Biochemist: The target is a DUF1642 domain-containing protein from Bradyrhizobium.

Target sequence: MPVTFKDILQAFEFADVSGGMGECHTFVCRQTGKIYYQFDDDSLQDLEEDELPDDIEDEAKYLRIPNSRDFDLGKPLVIAFVRELLPDDLDEVRYFFSKRGAYQKFKALLSRRRAIGAWHDYRNKATERALRDWCEVHSIEIVD

Starting antibody Fv: VH: EVTLKESGPALVKPTQTLTLTCTFSGFVELFNLVVAGWIRQPPGKALEWLANILGKKEKVYNPSLKNRLTISKDTSKNQVVLTMTNMDPVDTATYYCARFENLAFSVWGQGTMVTVSS VL: DIQMTQSPSSLSASVGDRVTITCLASEDINKALAWYQQKPGKAPKLLIYAADKLQSGVPSRFSGSGSGTDYTLTISSLQPEDFATYYCQQSRKLPLTFGGGTKVEIK

In silico complex, binder last:
């Protein structure tokens, strides 16, 4: 059964946000395309509409959906964005990453250049491409 | 634009472990997101897919060779490494690395011939 | 595993001929099919992806068509540089599999 790309992306984004309150791992069933949410917190797990399969650890049946740490979308993505869209600032941004607080400084630069929206679009496109490539690598059929 | 080059030994003895390195050259932004694979071709025969990798953790292998293959990525050097254990003369082939995108191998290295012989 | 059967295994043709090569998948691959050209001693070169999409830099005399299990590569007017072996490859299911190849020779 094909899975919608929106569901994959939503699972990715949810797993990214939940890390501070405990771990959430998301899985797609290879045969049905159904997505399951696994929570470390039993109270949250009990609220989940779909029961977690007993065999969720079976990697032949269920594939864990990556999170943003798995794709390493930090410094390399910032440098790529700045090289393409803010090239005059490239040396300054490289200097940020030689010091502590690089992302705070980068966000301040984005504000000064009125480029926050452009950065978010760039990051979102890179994330979507990575997830579509992940689906292709694992032969997961998706629909839009 | 982007080019790939395989490196490794040309001659390997039976039972030895083969290690091949694919180096990406040119303007390769976001190498951690580049999908790479390995394909081999015995002399005069068809192509056989071996493995693909995305990032450092997302790996898929040809199940006929699953216990013999390891694929990894070194993003600091723009390299993808294939290790194949317990080499046998039937593994004699040209080994290619390639970039995988749009469900196809869009850019290929020149290939490296590996002969497995006593 | 999805088996890919190419036909013919070889053919002879003259410059200017229209050449058709077929690829049959053992199950529906939903256009997840690529075509490659390989010359002796060289790496394969991608021609067509997604069954019918022309790769950048590939001459327009190459075209792909098909759906389901049946796919075709067409060279509308064969050129001297087109004498090579052609392979199809499916990406619908793992393991990724290639056809056996079709050798196009000068008549």
């Amino acid at each position: 059964m094909p899975v919608t790309f929106k569901d994959i992306l939503q699972a990715f984004e949810f797993a990214d946000v939940s890390g501070g309150m405990g771990e959430c791992h998301t899985f797609v069933c290879r045969q049905t395309g159904k997505i399951y949410y696994q929570f470390d917190d039993d109270s949250l797990q009990d609220l989940e509409e779909d029961e977690l399969p007993d065999d969720i650890e079976d990697e032949a049946k269920y594939l864990r959906i990556p999170n943003s740490r798995d794709f390493d979308l930090g410094k390399p993505l910032v440098i790529a964005f700045v090289r393409e869209l803010l090239p005059d600032d490239l040396d300054e941004v490289r200097y940020f990453f030689s010091k502590r607080g690089a992302y705070q400084k980068f966000k301040a630069l984005l504000s000064r250049r009125r480029a926050i929206g452009a950065w978010h679009d760039y990051r979102n496109k890179a994330t979507e491409r990575a997830l579509r490539d992940w689906c292709e690598v694992h032969s997961i059929e998706i629909v839009d | 634009e982007v080019t790939l080059k395989e490196s490794g030994p040309a001659l390997v003895k039976p039972t030895q472990t083969l290690t091949l390195t694919c180096t990406f050259s040119g303007f390769v932004e976001l190498f951690n997101l580049v999908v790479a694979g390995w394909i081999r071709q015995p002399p005069g025969k068809a192509l056989e897919w071996l493995a693909n990798i995305l990032g450092k953790k997302e790996k898929v292998y040809n199940p006929s060779l699953k216990n013999r293959l390891t694929i990894s990525k070194d993003t600091s050097k723009n390299q993808v490494v294939l290790t194949m254990t317990n080499m046998d003369p039937v593994d004699t082939a040209t080994y290619y690395c390639a970039r995988f995108e749009n469900l196809a191998f869009s850019v290929w290295g020149q290939g490296t011939m590996v002969t497995v012989s006593s | 595993d999805i088996q890919m059967t190419q036909s013919p295994s070889s053919l002879s043709a003259s410059v200017g001929d229209r050449v058709t090569i077929t690829c049959l998948a053992s199950e529906d691959i939903n256009k997840a099919l690529a075509w490659y050209q390989q010359k002796p001693g060289k790496a394969p070169k991608l021609l067509i992806y997604a069954a019918d999409k022309l790769q950048s830099g590939v001459p327009s005399r190459f075209s792909g068509s098909g759906s389901g299990t049946d796919y075709t590569l067409t060279i509308s007017s064969l050129q001297p540089e087109d004498f090579a072996t052609y392979y199809c490859q499916q990406s619908r299911k793992l393991p990724l599999t290639f056809g056996g190849g079709t050798k196009v020779e000068i008549k």

Structural biologist: Every structure and effect here is predicted; none comes from measurement.

Biochemist: Numbering each chain sequentially, true or false: light-chain R92Y strengthens binding.

Structural biologist: False; predicted binding gets much weaker. In CDR-L3, R92 forms a salt bridge with target E141, and the mutant has no reliable placement on the target. Neutral tyrosine probably cannot replace that charge pairing.

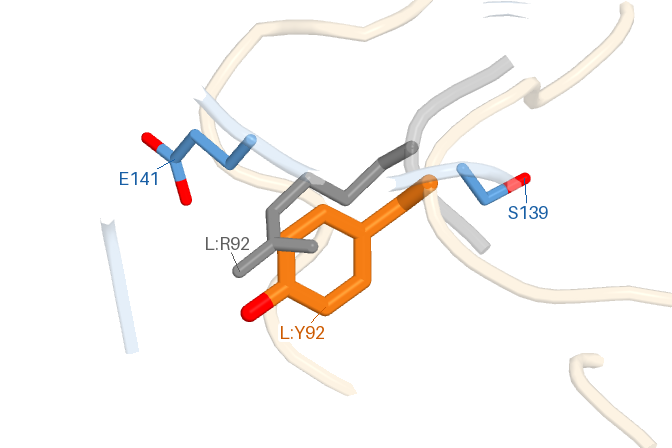
Light-chain R92Y near target S139 and E141, with the old side chain gray, the new one orange and target residues blue. Each close-up shows one of several predicted models, with close polar atoms joined by dashes; the discussion ignores those that don't recur across predictions.

Biochemist: Rate heavy-chain L54R as positive, negative or null for affinity.

Structural biologist: Strongly negative, by prediction. This CDR-H2 leucine rests against target F71, D133 and W134. With arginine, no dependable complex emerges, suggesting that a long, charged side chain suits this largely aromatic patch poorly.

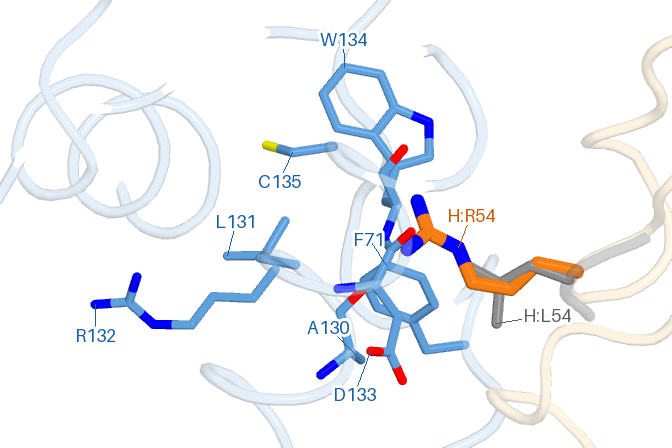
Heavy-chain L54R, overlaid on the earlier pose, beside target F71, D133 and W134.

Biochemist: If heavy-chain E58W were made, would binding suffer?

Structural biologist: Yes, modelled binding would suffer badly. E58, in CDR-H2, lies against target W134 and hydrogen-bonds to it and H138, despite the target's acidic D70 nearby. The mutant's position is uncertain; bulky tryptophan presumably cannot reproduce those bonds.

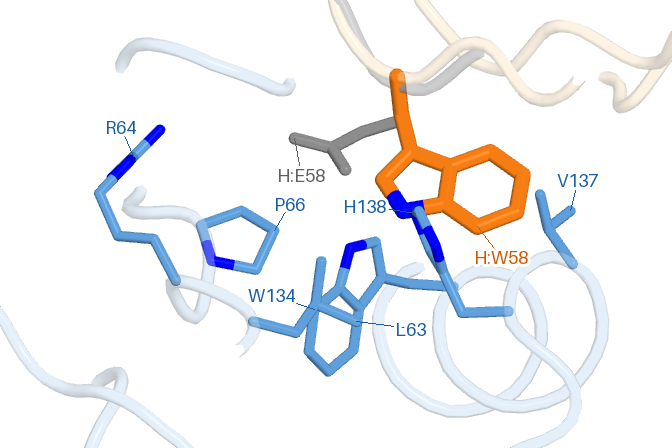
Heavy-chain E58W, overlaid on the earlier pose, beside target P66, W134 and H138.

Biochemist: True or false: heavy-chain V35K improves binding.

Structural biologist: False; computed binding falls sharply. V35 in CDR-H1 sits against target D133 and V137. Lysine might seem a partner for the aspartate, but it yields no convincing arrangement, perhaps because the space suits something compact and nonpolar.

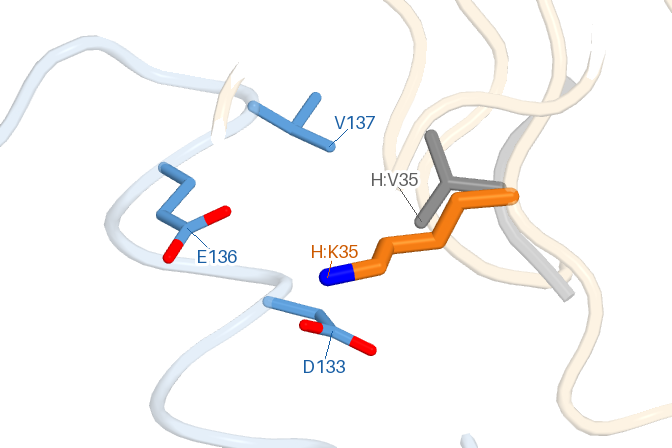
Heavy-chain V35K, overlaid on the earlier pose, beside target D133, E136 and V137.

Biochemist: How would you rate heavy-chain R99N for affinity?

Structural biologist: Very negative, the prediction says. R99 in CDR-H3 lies near target R129, so removing its positive charge looks helpful, yet the mutant cannot be placed reliably. The contacts don't explain this.

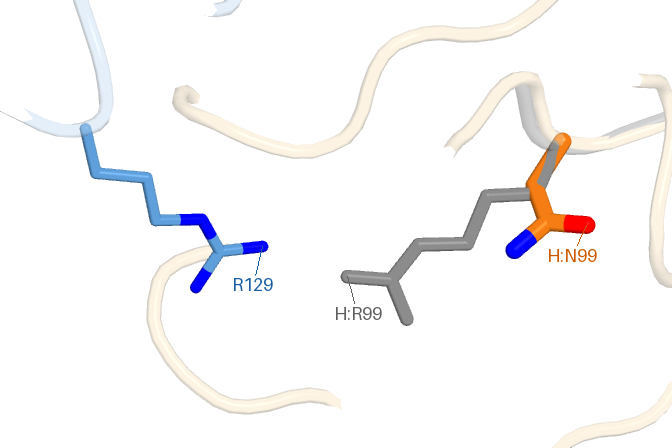
Heavy-chain R99N with target R129.

Biochemist: Would binding suffer with heavy-chain L54V?

Structural biologist: Yes, a large loss is expected, and the bound arrangement is unclear. Valine remains hydrophobic but is shorter and branches nearer the backbone, so it may not match leucine's fit against target F71, D133 and W134.

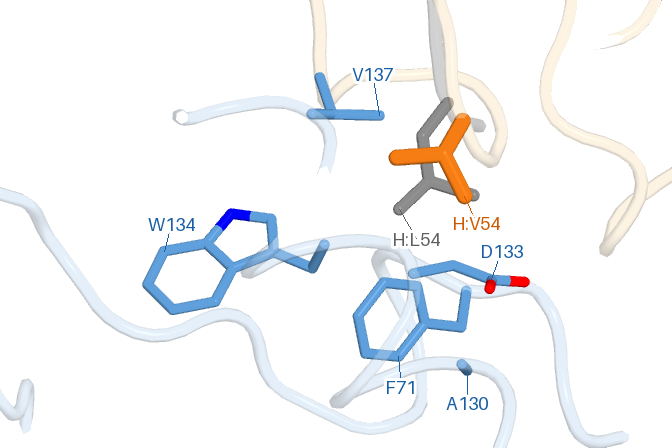
Heavy-chain L54V among target F71, D133, W134 and V137.

Biochemist: True or false: heavy-chain E29D strengthens binding.

Structural biologist: True, predicted binding improves. Both acids at this CDR-H1 position touch target A80 and form a salt bridge with target R83. The shorter aspartate may hold that pairing with less flexibility, though the contacts alone show no reason for the gain. This mutant replaces the starting design as the template for further changes.

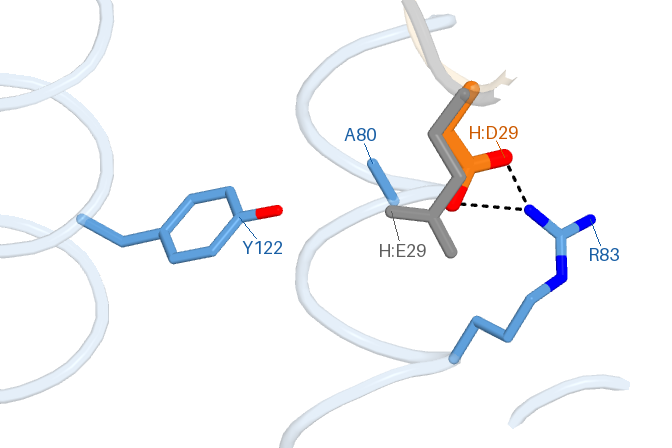
Heavy-chain E29D beside target A80 and R83.

Biochemist: Is heavy-chain F27Q positive, negative or null on that template?

Structural biologist: Negative for computed affinity. The CDR-H1 phenylalanine leans on target R83, whereas glutamine makes no lasting contact, and heavy-chain D29 loses touch with target A80. The ring may help seat this part of the loop, and F27 stays.

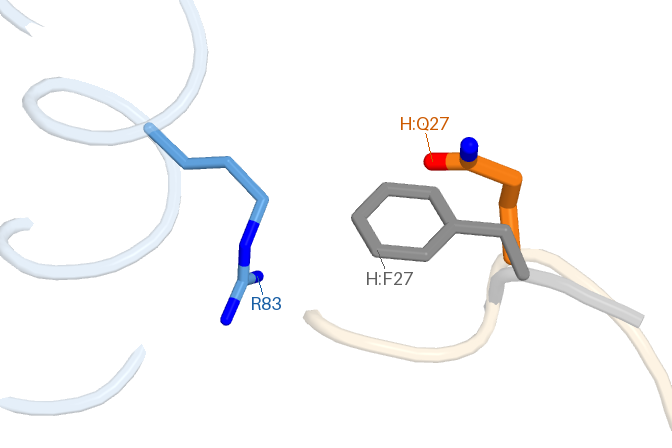
Heavy-chain F27Q beside target R83.

Biochemist: If heavy-chain E101R were made, would binding suffer?

Structural biologist: No, it is predicted to improve. The CDR-H3 glutamate only grazes target E136, while arginine sits near target R129. Removing an acid beside an acid may help, but one like-charge neighbour replaces another, so the reason is unclear. The template now carries heavy-chain E29D/E101R.

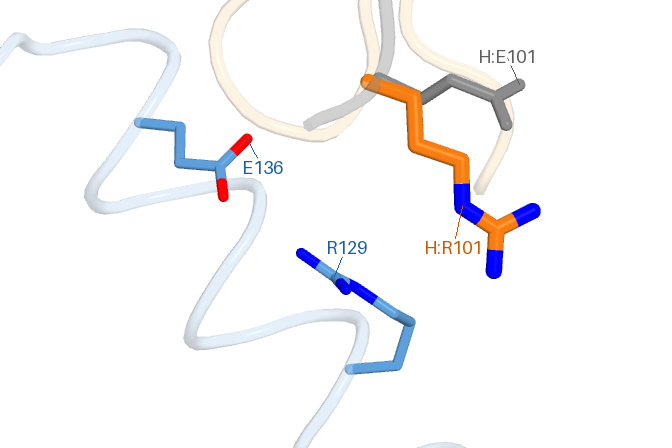
Heavy-chain E101R with target R129 and E136.

Biochemist: True or false: heavy-chain L54V strengthens binding in this template.

Structural biologist: False; modelled binding is again far weaker. Valine keeps target W134 and touches V137 but loses F71 and D133, which supports the idea that leucine's reach matters. Heavy-chain E58 also comes near the like-charged target D70, although heavy-chain K57 is no longer close to target R64.

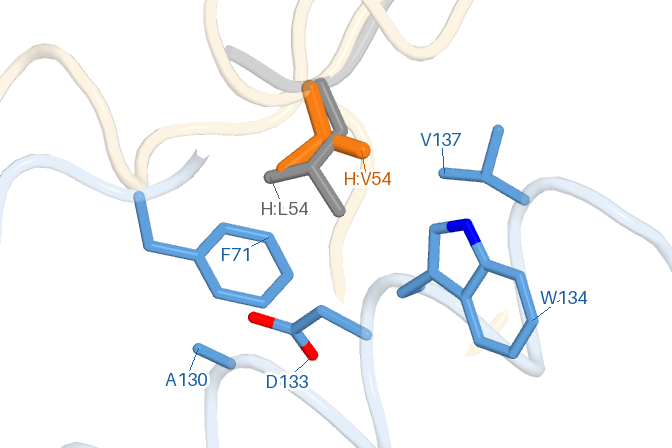
Heavy-chain L54V with target F71, D133, W134 and V137.

Biochemist: Rate heavy-chain E58H for affinity.

Structural biologist: Strongly negative in the prediction. In the template, E58 rests on target P66 and W134 and hydrogen-bonds to W134 and H138. Histidine gives no trustworthy complex, so a polar ring seems no substitute for the carboxylate.

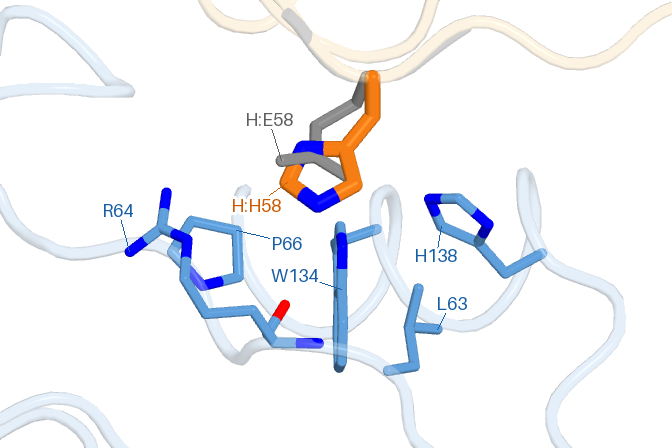
Heavy-chain E58H, overlaid on the earlier pose, near target P66, W134 and H138.

Biochemist: Would heavy-chain L33W hurt binding?

Structural biologist: Yes, computed binding drops steeply. The CDR-H1 leucine contacts target F71 and L73; tryptophan keeps only L73. Heavy-chain L54 also loses target F71, and heavy-chain N32 loses both its hydrogen bond to the target's D70 backbone and its contact with D72. The larger ring probably shifts the fit. New contacts, from heavy-chain L54 to target V137 and from light-chain S91 and L94 to target S139, apparently cannot compensate.

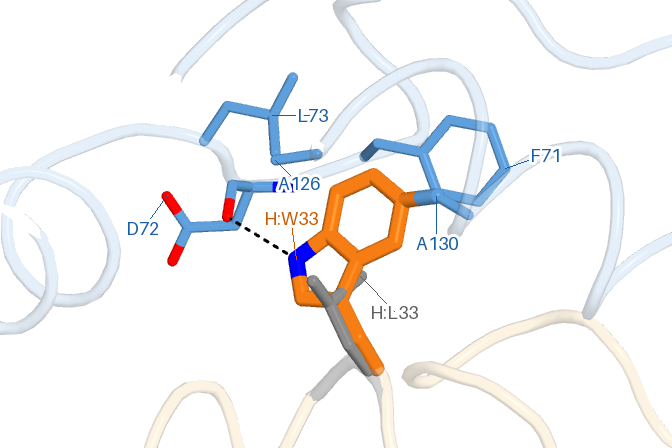
Heavy-chain L33W beside target F71, D72 and L73.

Biochemist: True or false: heavy-chain L30I tightens binding.

Structural biologist: False; binding is expected to weaken. L30 in CDR-H1 spans target P76, L77 and A80, and isoleucine misses P76. The salt bridge from heavy-chain D29 to target R83 also goes, though light-chain L94 gains target S139. Branching seems to matter even at equal size.

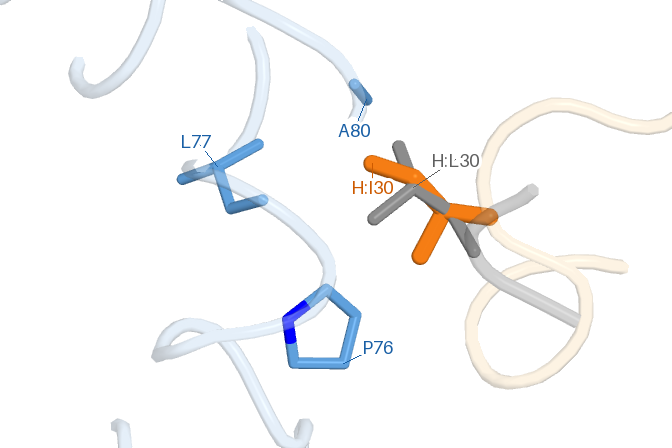
Heavy-chain L30I beside target P76, L77 and A80.

Biochemist: Positive, negative or null for heavy-chain E58K?

Structural biologist: Heavily negative for predicted affinity, with no well-defined complex. Lysine reverses the charge and cannot accept hydrogen bonds from target W134 and H138. Together with tryptophan and histidine, it points to a need for glutamate's acceptor oxygens.

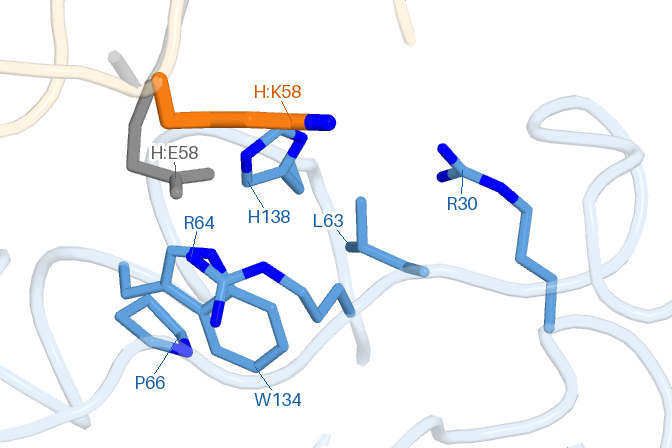
Heavy-chain E58K, overlaid on the earlier pose, near target R64, W134 and H138.

Biochemist: If light-chain L96H were made, would binding suffer?

Structural biologist: No, modelled binding would actually improve. Either residue at this CDR-L3 position merely brushes target S139, but heavy-chain L54 gains contact with target V137. The benefit may be indirect, through an adjustment in how the chains sit. The template takes this change.

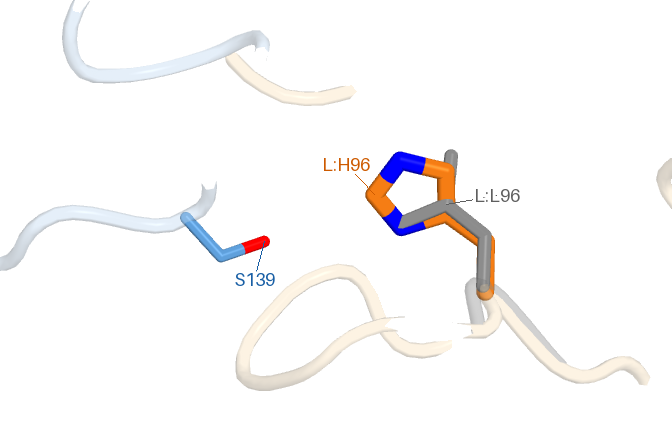
Light-chain L96H beside target S139.

Biochemist: Which design comes out best overall?

Structural biologist: The one combining heavy-chain E29D/E101R with light-chain L96H. It is predicted to bind far better than the start, with a confidently modelled interface.

Its sequence: VH: EVTLKESGPALVKPTQTLTLTCTFSGFVDLFNLVVAGWIRQPPGKALEWLANILGKKEKVYNPSLKNRLTISKDTSKNQVVLTMTNMDPVDTATYYCARFRNLAFSVWGQGTMVTVSS VL: DIQMTQSPSSLSASVGDRVTITCLASEDINKALAWYQQKPGKAPKLLIYAADKLQSGVPSRFSGSGSGTDYTLTISSLQPEDFATYYCQQSRKLPHTFGGGTKVEIK

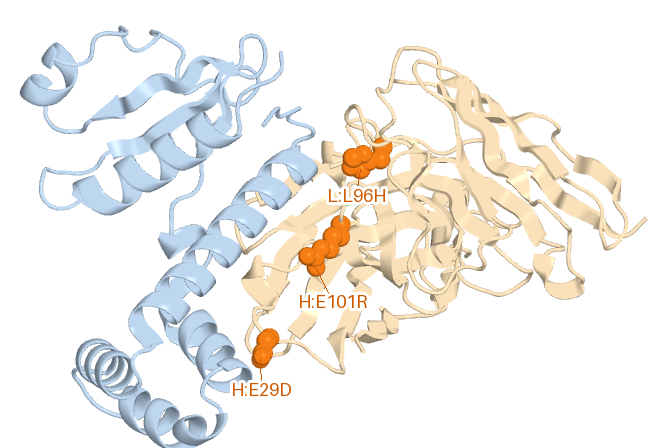
The whole final complex, target pale blue and binder pale orange, with heavy-chain E29D/E101R and light-chain L96H as orange spheres.

Biochemist: So what does this target want from a binder?

Structural biologist: The predictions favor closely fitted aliphatic side chains against its helices. On the heavy chain, that means L30 against target P76, L77 and A80; L33 against target F71 and L73; V35 against target D133 and V137; and L54 reaching from target F71 to W134 and V137.

Around these, they favor specific polar partners: heavy-chain E58 for target W134 and H138, aspartate over glutamate at heavy-chain 29 for target R83, and light-chain R92 for target E141. Heavy-chain F27, R99 and R101 and light-chain H96 are also preferred, though the final contacts don't show why. Heavy-chain N32 and K57 engage target D70, and heavy-chain F100, N102 and L103 meet target E136, but these positions are untested.

The predictions argue against extra bulk or charge at heavy-chain 33, 35 and 54, against beta-branched replacements for the leucines at heavy-chain 30 and 54, and against giving up heavy-chain E58 or light-chain R92. They also caution against removing a charge merely because a like charge lies nearby.